# Reshaping a minibinder against a Brix domain protein

The binder covers an exposed strand and the neighboring helix and loops of its target, a Brix domain-containing ribosomal biogenesis protein from Methanospirillum. Nothing here has been made or tested in a laboratory; all structures and outcomes are computed.

Target sequence: MTLVTTSRRSTTESRGVAKDLAFALGARYVARGKRGIREFLDTESSFFIISYDEKGLMLRWYYNGSPELERKITTYECRTREGVLTRGIITSDKGLYERLNPLFPVFIQDDEIPVLIIDGPQRRQSFLKLGKTD

Starting binder, 68 residues: MYPIEGMELVDRFEVDDYNVTVYESRSGNYFAFARRKDDTSPEDDYHIRYFGKDRERVRRQLRRLLGN

This is the structural model for those sequences.
Amino acid sequence: MTLVTTSRRSTTESRGVAKDLAFALGARYVARGKRGIREFLDTESSFFIISYDEKGLMLRWYYNGSPELERKITTYECRTREGVLTRGIITSDKGLYERLNPLFPVFIQDDEIPVLIIDGPQRRQSFLKLGKTD
Amino acid sequence: MYPIEGMELVDRFEVDDYNVTVYESRSGNYFAFARRKDDTSPEDDYHIRYFGKDRERVRRQLRRLLGN
């Protein structure tokens, strides 16, 4: 079971992204509370953190105790979905696809900019533009 | 795995060692799934899942993604 949580200083945006990501991946959203990252590293084989830090709004995935994916979220837009619920996430970011596709329902698409599209409940659709990371 | 209920199979083609099936959703979007022709294992780790809005573009892009 994969968890999705936030940084300790969460925002409406970071919580919204985390909840929608958990919904789309079949993972469990958990509130961060006062827990340090060590507690998650010691108990969870797979988890995401949606955080604000000095780099901005970040998406991070940890697998088997190590950081395996990091992306900056440069734009977050919540839309009303016009079509049928897509189970999983859609991305044009090839590196993100390659890292997550073996474990999660991820679809690659062609786009000029790196995006991540997440269908949430209640006809909600989150559209994220992703930044460059190392 | 990925549920295709409510989608219509609209295309099949091959790229090198892969067989591709393409489904159309009721909203007119396309979901394509690629797997190896010789895959006898349920644990094919790089089963490709592709999303697109244009049928010919999906075909063209999968040829680029899967081809040598």
């Amino acid at each position: 079971m994969t968890l999705v949580t936030t940084s300790r200083r969460s925002t409406t945006e970071s919580r919204g992204v985390a909840k929608d990501l958990a919904f789309a991946l079949g993972a469990r959203y958990v509130a961060r509370g006062k827990r340090g990252i060590r507690e998650f590293l010691d108990t969870e084989s797979s988890f995401f953190i949606i955080s604000y830090d000095e780099k901005g709004l970040m998406l991070r995935w940890y697998y088997n105790g190590s950081p395996e994916l990091e992306r900056k979220i440069t734009t977050y837009e919540c839309r009303t979905r016009e079509g049928v619920l897509t189970r999983g996430i859609i991305t044009s970011d090839k590196g993100l696809y390659e890292r997550l596709n073996p474990l999660f329902p991820v679809f690659i698409q062609d786009d000029e900019i790196p995006v991540l599209i997440i269908d949430g409940p209640q006809r909600r659709q989150s559209f994220l533009k992703l930044g460059k990371t190392d | 795995m990925y549920p295709i209920e409510g989608m219509e199979l609209v295309d099949r083609f091959e790229v090198d060692d892969y067989n591709v099936t393409v489904y159309e959703s009721r909203s007119g979007n396309y979901f394509a799934f690629a797997r190896r022709k010789d895959d006898t294992s349920p644990e094919d780790d790089y089963h490709i899942r592709y999303f697109g809005k244009d049928r010919e573009r999906v075909r063209r892009q999968l040829r680029r993604l899967l081809g040598n």

The binder's fourth strand pairs with the target strand spanning V106 to Q109. Around it lie the target's helical Y97 and N101, the loop from G83 to R87, and the acidic D110. Every residue named from G83 upward belongs to the target, and lower numbers belong to the binder. Each step makes substitutions in the parent, the best design so far, and is judged against it.

## Step 1: Y2L + F31Q + R57K

Binder Y2 and F31 both rest on target F107, F31 also meets T86, and R57 forms a salt bridge with D110. When you put these substitutions into the binder, predicted affinity falls sharply.

No reliable pose emerges. A polar glutamine may cover F107 poorly, but its effect cannot be separated from the other changes. The parent stays.

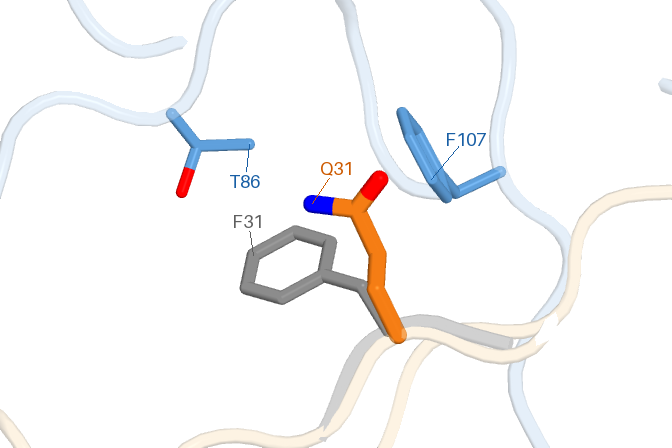
F31Q near target T86 and F107, with the old side chain gray, the new one orange and target residues blue. Each close-up shows one of several predicted models, with close polar atoms joined by dashes; the discussion ignores those that don't recur across predictions.

## Step 2: Y50Q

Y50, on the binder's pairing strand, lies against target I108 and Q109. For Y50Q, the model expects binding to fall steeply.

The variant cannot be placed with confidence and is dropped. This lone substitution suggests that the ring matters, probably because it covers I108 better than a flexible amide can.

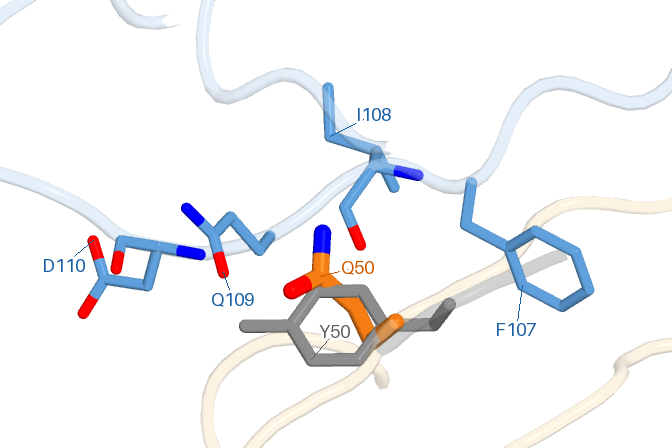
Y50Q beside target I108 and Q109.

## Step 3: F33D + R49K + F51L

Binder F33 and R49 touch target F107, and R49 hydrogen bonds to Y97, N101, F104 and V106. F51 meets I90 and Q109 and, like R49, pairs backbones with I108. Owing to these substitutions, the modelled complex weakens greatly.

Its geometry is uncertain, and the parent stands. A charged aspartate beside the nonpolar F107 is one plausible cost.

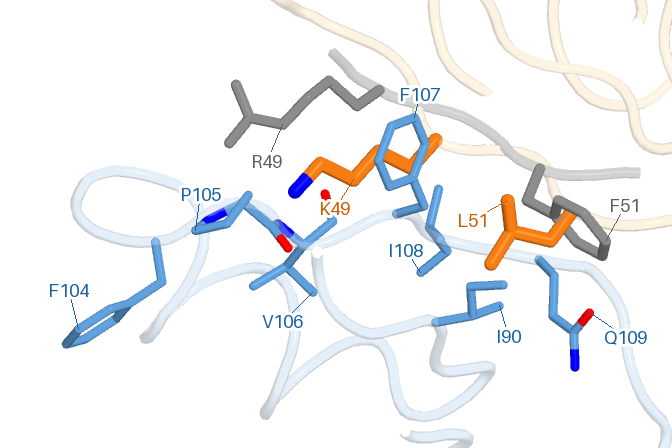
R49K and F51L with target I90 and the stretch from F104 to Q109.

## Step 4: Y2H + I48K + R49K

Binder Y2 leans on target F107, I48 grazes Y97, and R49 bonds to N101 and the nearby backbone. When you put this trio into the binder, predicted affinity drops far below the parent's.

There is no dependable pose to inspect. Adjacent lysines might unsettle the pairing strand, though no single substitution can be blamed.

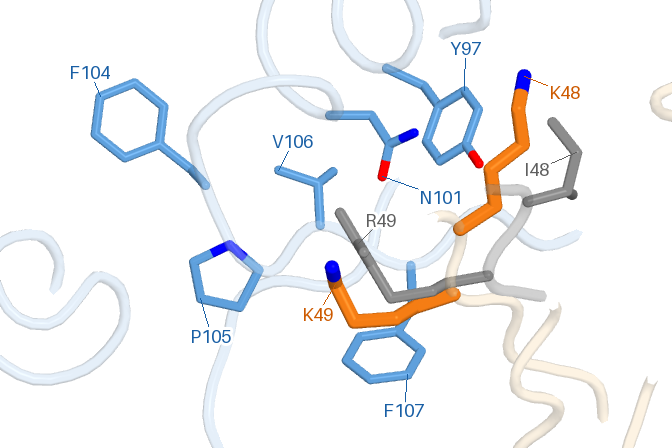
R49K and I48K near target Y97, N101 and F107.

## Step 5: Y2R + R49K

Both old residues contact target F107, Y2 from the binder's opening loop and R49 from its fourth strand. For this pair, the model expects binding to fall.

The loss is plain, though less severe than the earlier ones, and the parent stays. With the pose unresolved, contacts cannot tell us whether the lost ring, the shorter basic side chain or their combination is responsible.

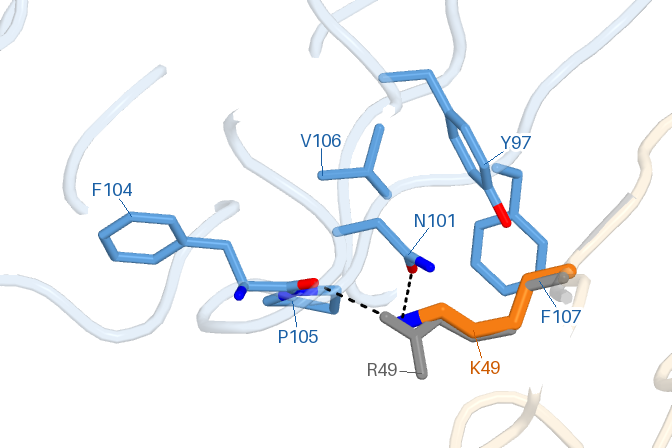
R49K beside target N101 and F104 to F107.

## Step 6: F31I + R49V

Binder F31 covers target T86 and F107, while R49 reaches the backbone around F104. Owing to these substitutions, the predicted complex is much weaker.

No clear docking arrangement results, and the pair is discarded. Valine cannot form side-chain hydrogen bonds and isoleucine lacks a flat ring, so either could contribute.

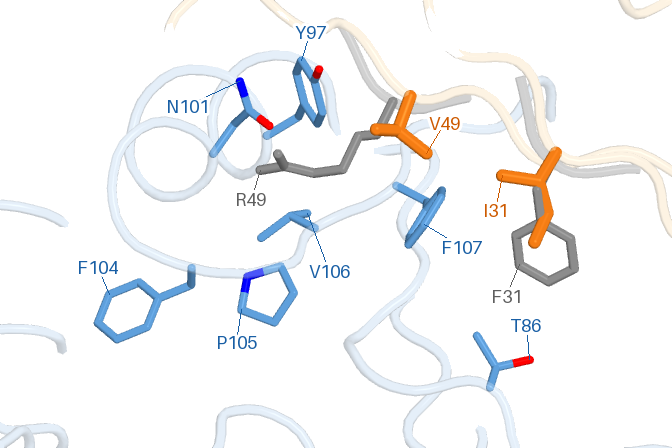
R49V and F31I with target T86, N101 and F107.

## Step 7: D45S

D45 sits in a binder loop with no lasting target contact. When you put D45S into the binder, predicted affinity holds about level.

Serine finds no steady partner either, which probably explains why removing the charge matters little. The parent keeps D45.

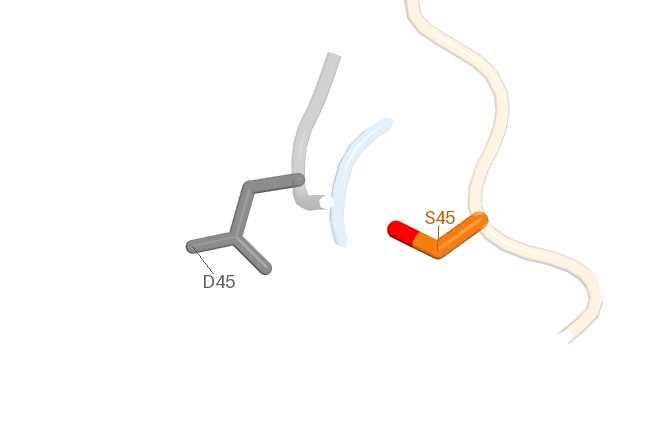
D45S, with no target residue close enough to draw.

## Step 8: F33W + R49Y

Binder F33 and R49 meet target F107 from neighboring strands. For F33W + R49Y, the model expects a large fall in binding.

The variant has no trustworthy pose and is set aside. Bulkier rings may crowd F107, and tyrosine may be unable to reproduce the hydrogen bonds of a flexible, positively charged side chain.

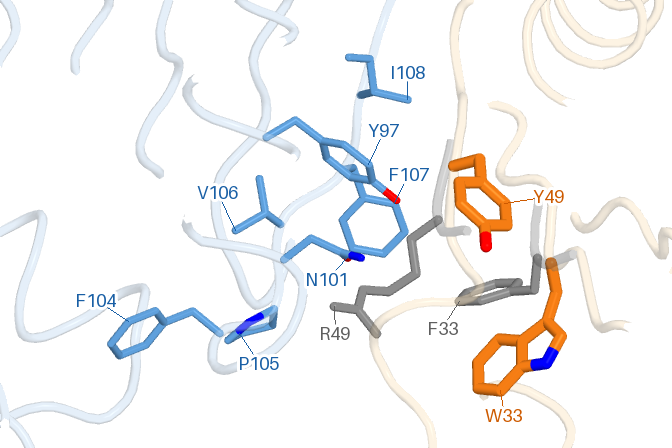
R49Y and F33W around target N101, F107 and I108.

## Step 9: F31M + H47N + F51L

Binder F31 contacts target T86 and F107, H47 brushes Y97, and F51 sits against I90 and Q109. Owing to these substitutions, the computed complex weakens severely.

New contacts cannot be assigned, and the parent remains. Methionine and leucine are still hydrophobic, hinting that ring shape matters too, although H47N clouds that reading.

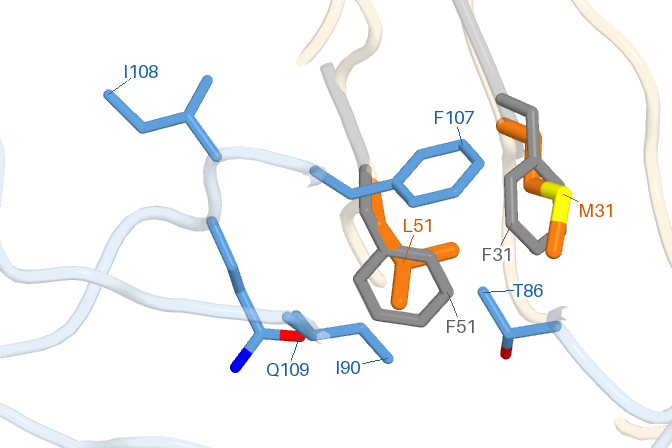
F51L and F31M with target T86, I90, F107 and Q109.

## Step 10: F33V

F33, on the binder's third strand, presses against target F107. When you put F33V into the binder, predicted affinity plunges.

The binder no longer settles into a convincing pose, so F33 stays. This time the change is isolated: valine is probably too short to replace the contact between the two aromatic side chains.

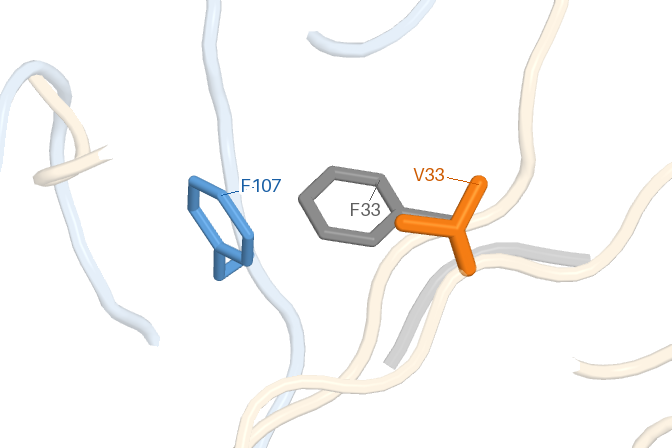
F33V opposite target F107.

## Step 11: P3L

P3, in the binder's opening loop, touches target R87. For P3L, the model expects binding to rise.

L3 keeps that contact and reaches target P105. Elsewhere, binder E5 gains a salt bridge with R87, and S27 hydrogen bonds to the V84 backbone. Leucine offers more nonpolar surface, and removing proline may let the loop adjust. This variant becomes the parent.

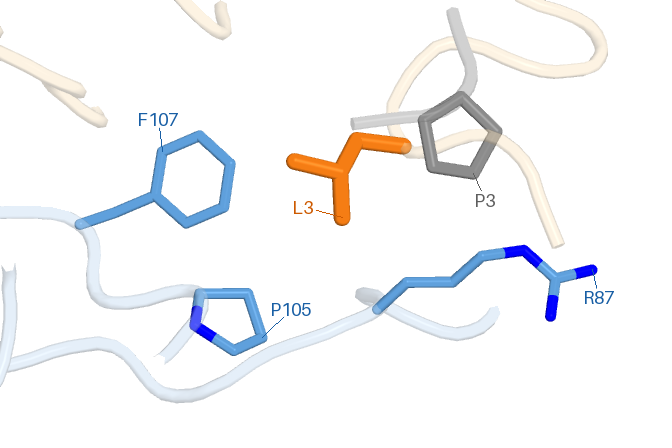
P3L near target R87, P105 and F107.

## Step 12: S25N + S27D

S25, on the binder's second strand, skims target V84, while S27 in the following loop bonds to its backbone. Owing to this pair, the modelled complex strengthens greatly.

D27 retains the hydrogen bond and now nestles against G83 and V84, whereas N25 has no steady contact here. A closer fit to the target loop may explain the gain, but neither substitution is tested alone. Both are carried forward.

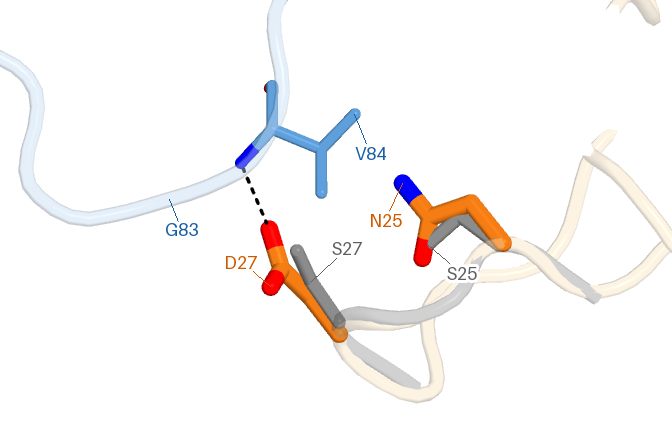
S27D and S25N beside target G83 and V84.

## Step 13: Y2F + Y50F

In this parent, binder Y2 rests on target R87 and hydrogen bonds to it through its own backbone, while Y50 covers I108. When you put phenylalanine at both positions, predicted affinity falls sharply.

F50 still covers I108, but F2 only grazes R87. Losing the hydroxyls may shift the opening loop, though either position could bear the cost. Both tyrosines stay.

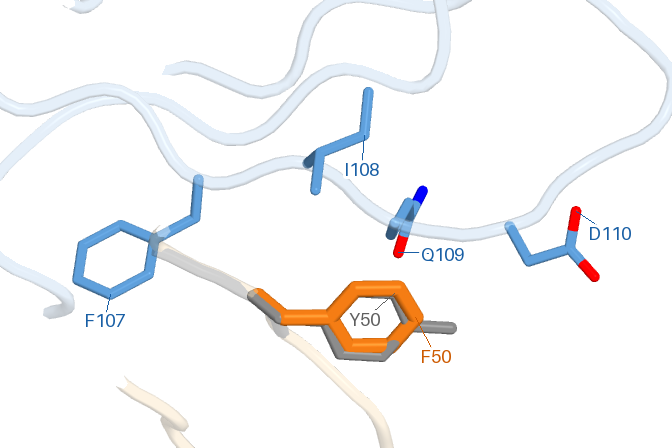
Y50F alongside target I108, Q109 and D110.

## Step 14: F31M + F33Q + I48V

Binder F31 and F33 share target F107, F31 also touches T86, and I48 lightly meets Y97 and I108. For this combination, the model expects binding to fall a long way.

No credible pose is found, and the parent is unchanged. Stripping both rings from F107 is a likely cause, consistent with F33V.

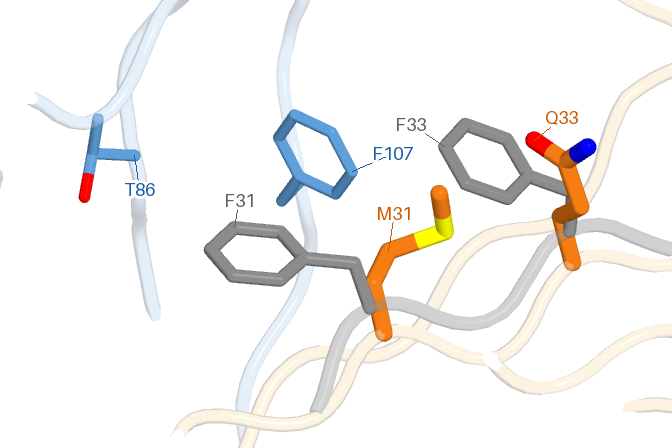
F31M and F33Q facing target T86 and F107.

## Step 15: R49F

Binder R49 hydrogen bonds to target N101 and F104, lies on F107, and engages Y97 and I108 through its backbone. Owing to R49F, the predicted complex weakens drastically.

Its placement is uncertain, and the substitution is rejected. Phenylalanine has no charge or side-chain hydrogen bond donor, so hydrophobic contact alone appears insufficient here.

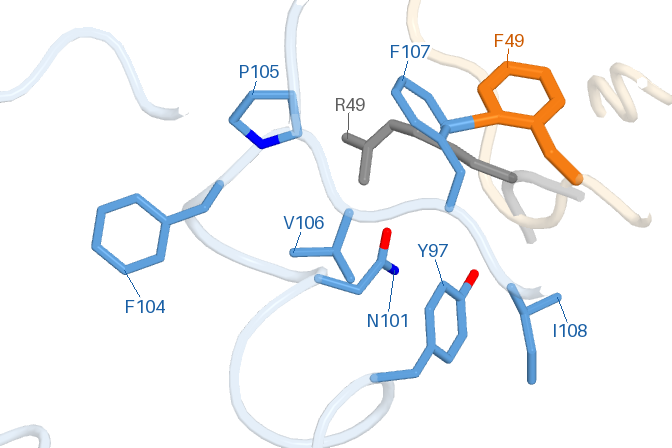
R49F among target Y97, N101, F104 and F107.

## Step 16: I48L + R49K + R63H

Binder I48 makes only glancing contact with target Y97 and I108, R49 bonds to N101 and F104, and the helical R63 has no steady target partner. When you put these substitutions into the binder, predicted affinity rises.

L48 now sits against Y97. K49 loses the F104 bond but keeps those to Y97, N101 and I108, and lies along P105, V106 and F107. H63 makes no lasting contact. Target D110 gains a hydrogen bond from binder Y50, contact with Q61 and a salt bridge with R64.

All three substitutions enter the parent. R49K also appears in the losing steps 3 to 5, so its effect probably depends on its companions or on the changed parent.

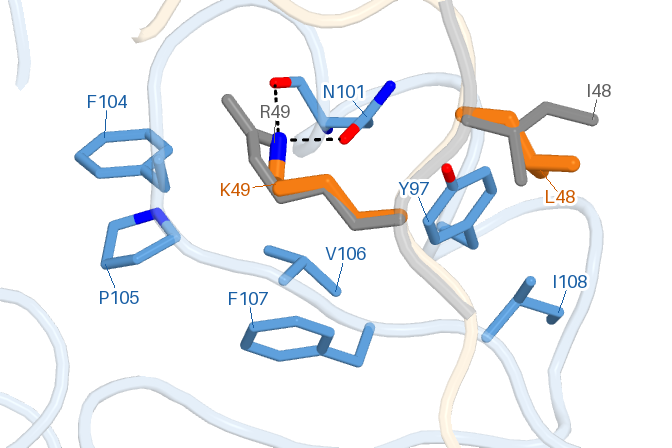
R49K and I48L with target Y97, N101 and P105 to I108.

## Step 17: Y2R + E5M + F51I

Binder Y2 touches target R87, E5 forms a salt bridge with it, and F51 meets I90 and Q109. For this set, the model expects binding to fall steeply.

I51 preserves the old contacts and adds F107, and binder Q61 gains a hydrogen bond to D110. However, R2 scarcely reaches R87, M5 loses the salt bridge, L3 leaves R87 and P105, and K49 loses its bond to the N101 backbone. Adding a positive charge while removing a negative one near R87 plausibly dislodges the loop. The parent stays.

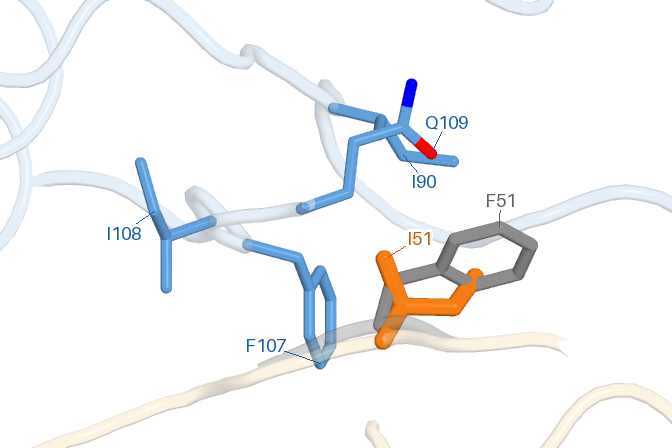
F51I near target I90, F107 and Q109.

## What the predictions favor

The best design is the parent from step 16, carrying P3L + S25N + S27D + I48L + R49K + R63H. It is predicted to bind far better than the starting binder.

Final sequence: MYLIEGMELVDRFEVDDYNVTVYENRDGNYFAFARRKDDTSPEDDYHLKYFGKDRERVRRQLHRLLGN

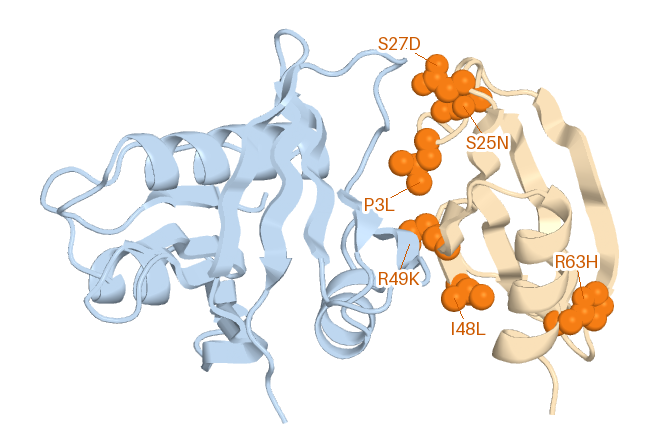
The final complex, with the target pale blue, the binder pale orange and side chains that differ from the start as orange spheres.

The predictions favor a binder strand that pairs with target I108 through positions 49 and 51, surrounded by aromatic side chains: F31 and F33 on target F107, Y50 on I108, and F51 on I90 and Q109. Single substitutions support the rings at 33 and 50, while the evidence for 31 and 51 comes only from combinations. Position 49 suits a long, positively charged hydrogen bond donor near target N101, either arginine or, in the final setting, lysine.

At the edges, the favored binder has Y2, L3 and an acidic E5 around target R87, with N25 and D27 by V84, L48 against Y97, and Y50, Q61 and R64 around D110. Several of these contacts arrive together, so their separate worth is unknown.

The predictions argue against small or polar replacements for the central rings, hydrophobic residues at 49, removing the hydroxyls of Y2 and Y50 together, and making the binder's opening loop more positive beside target R87.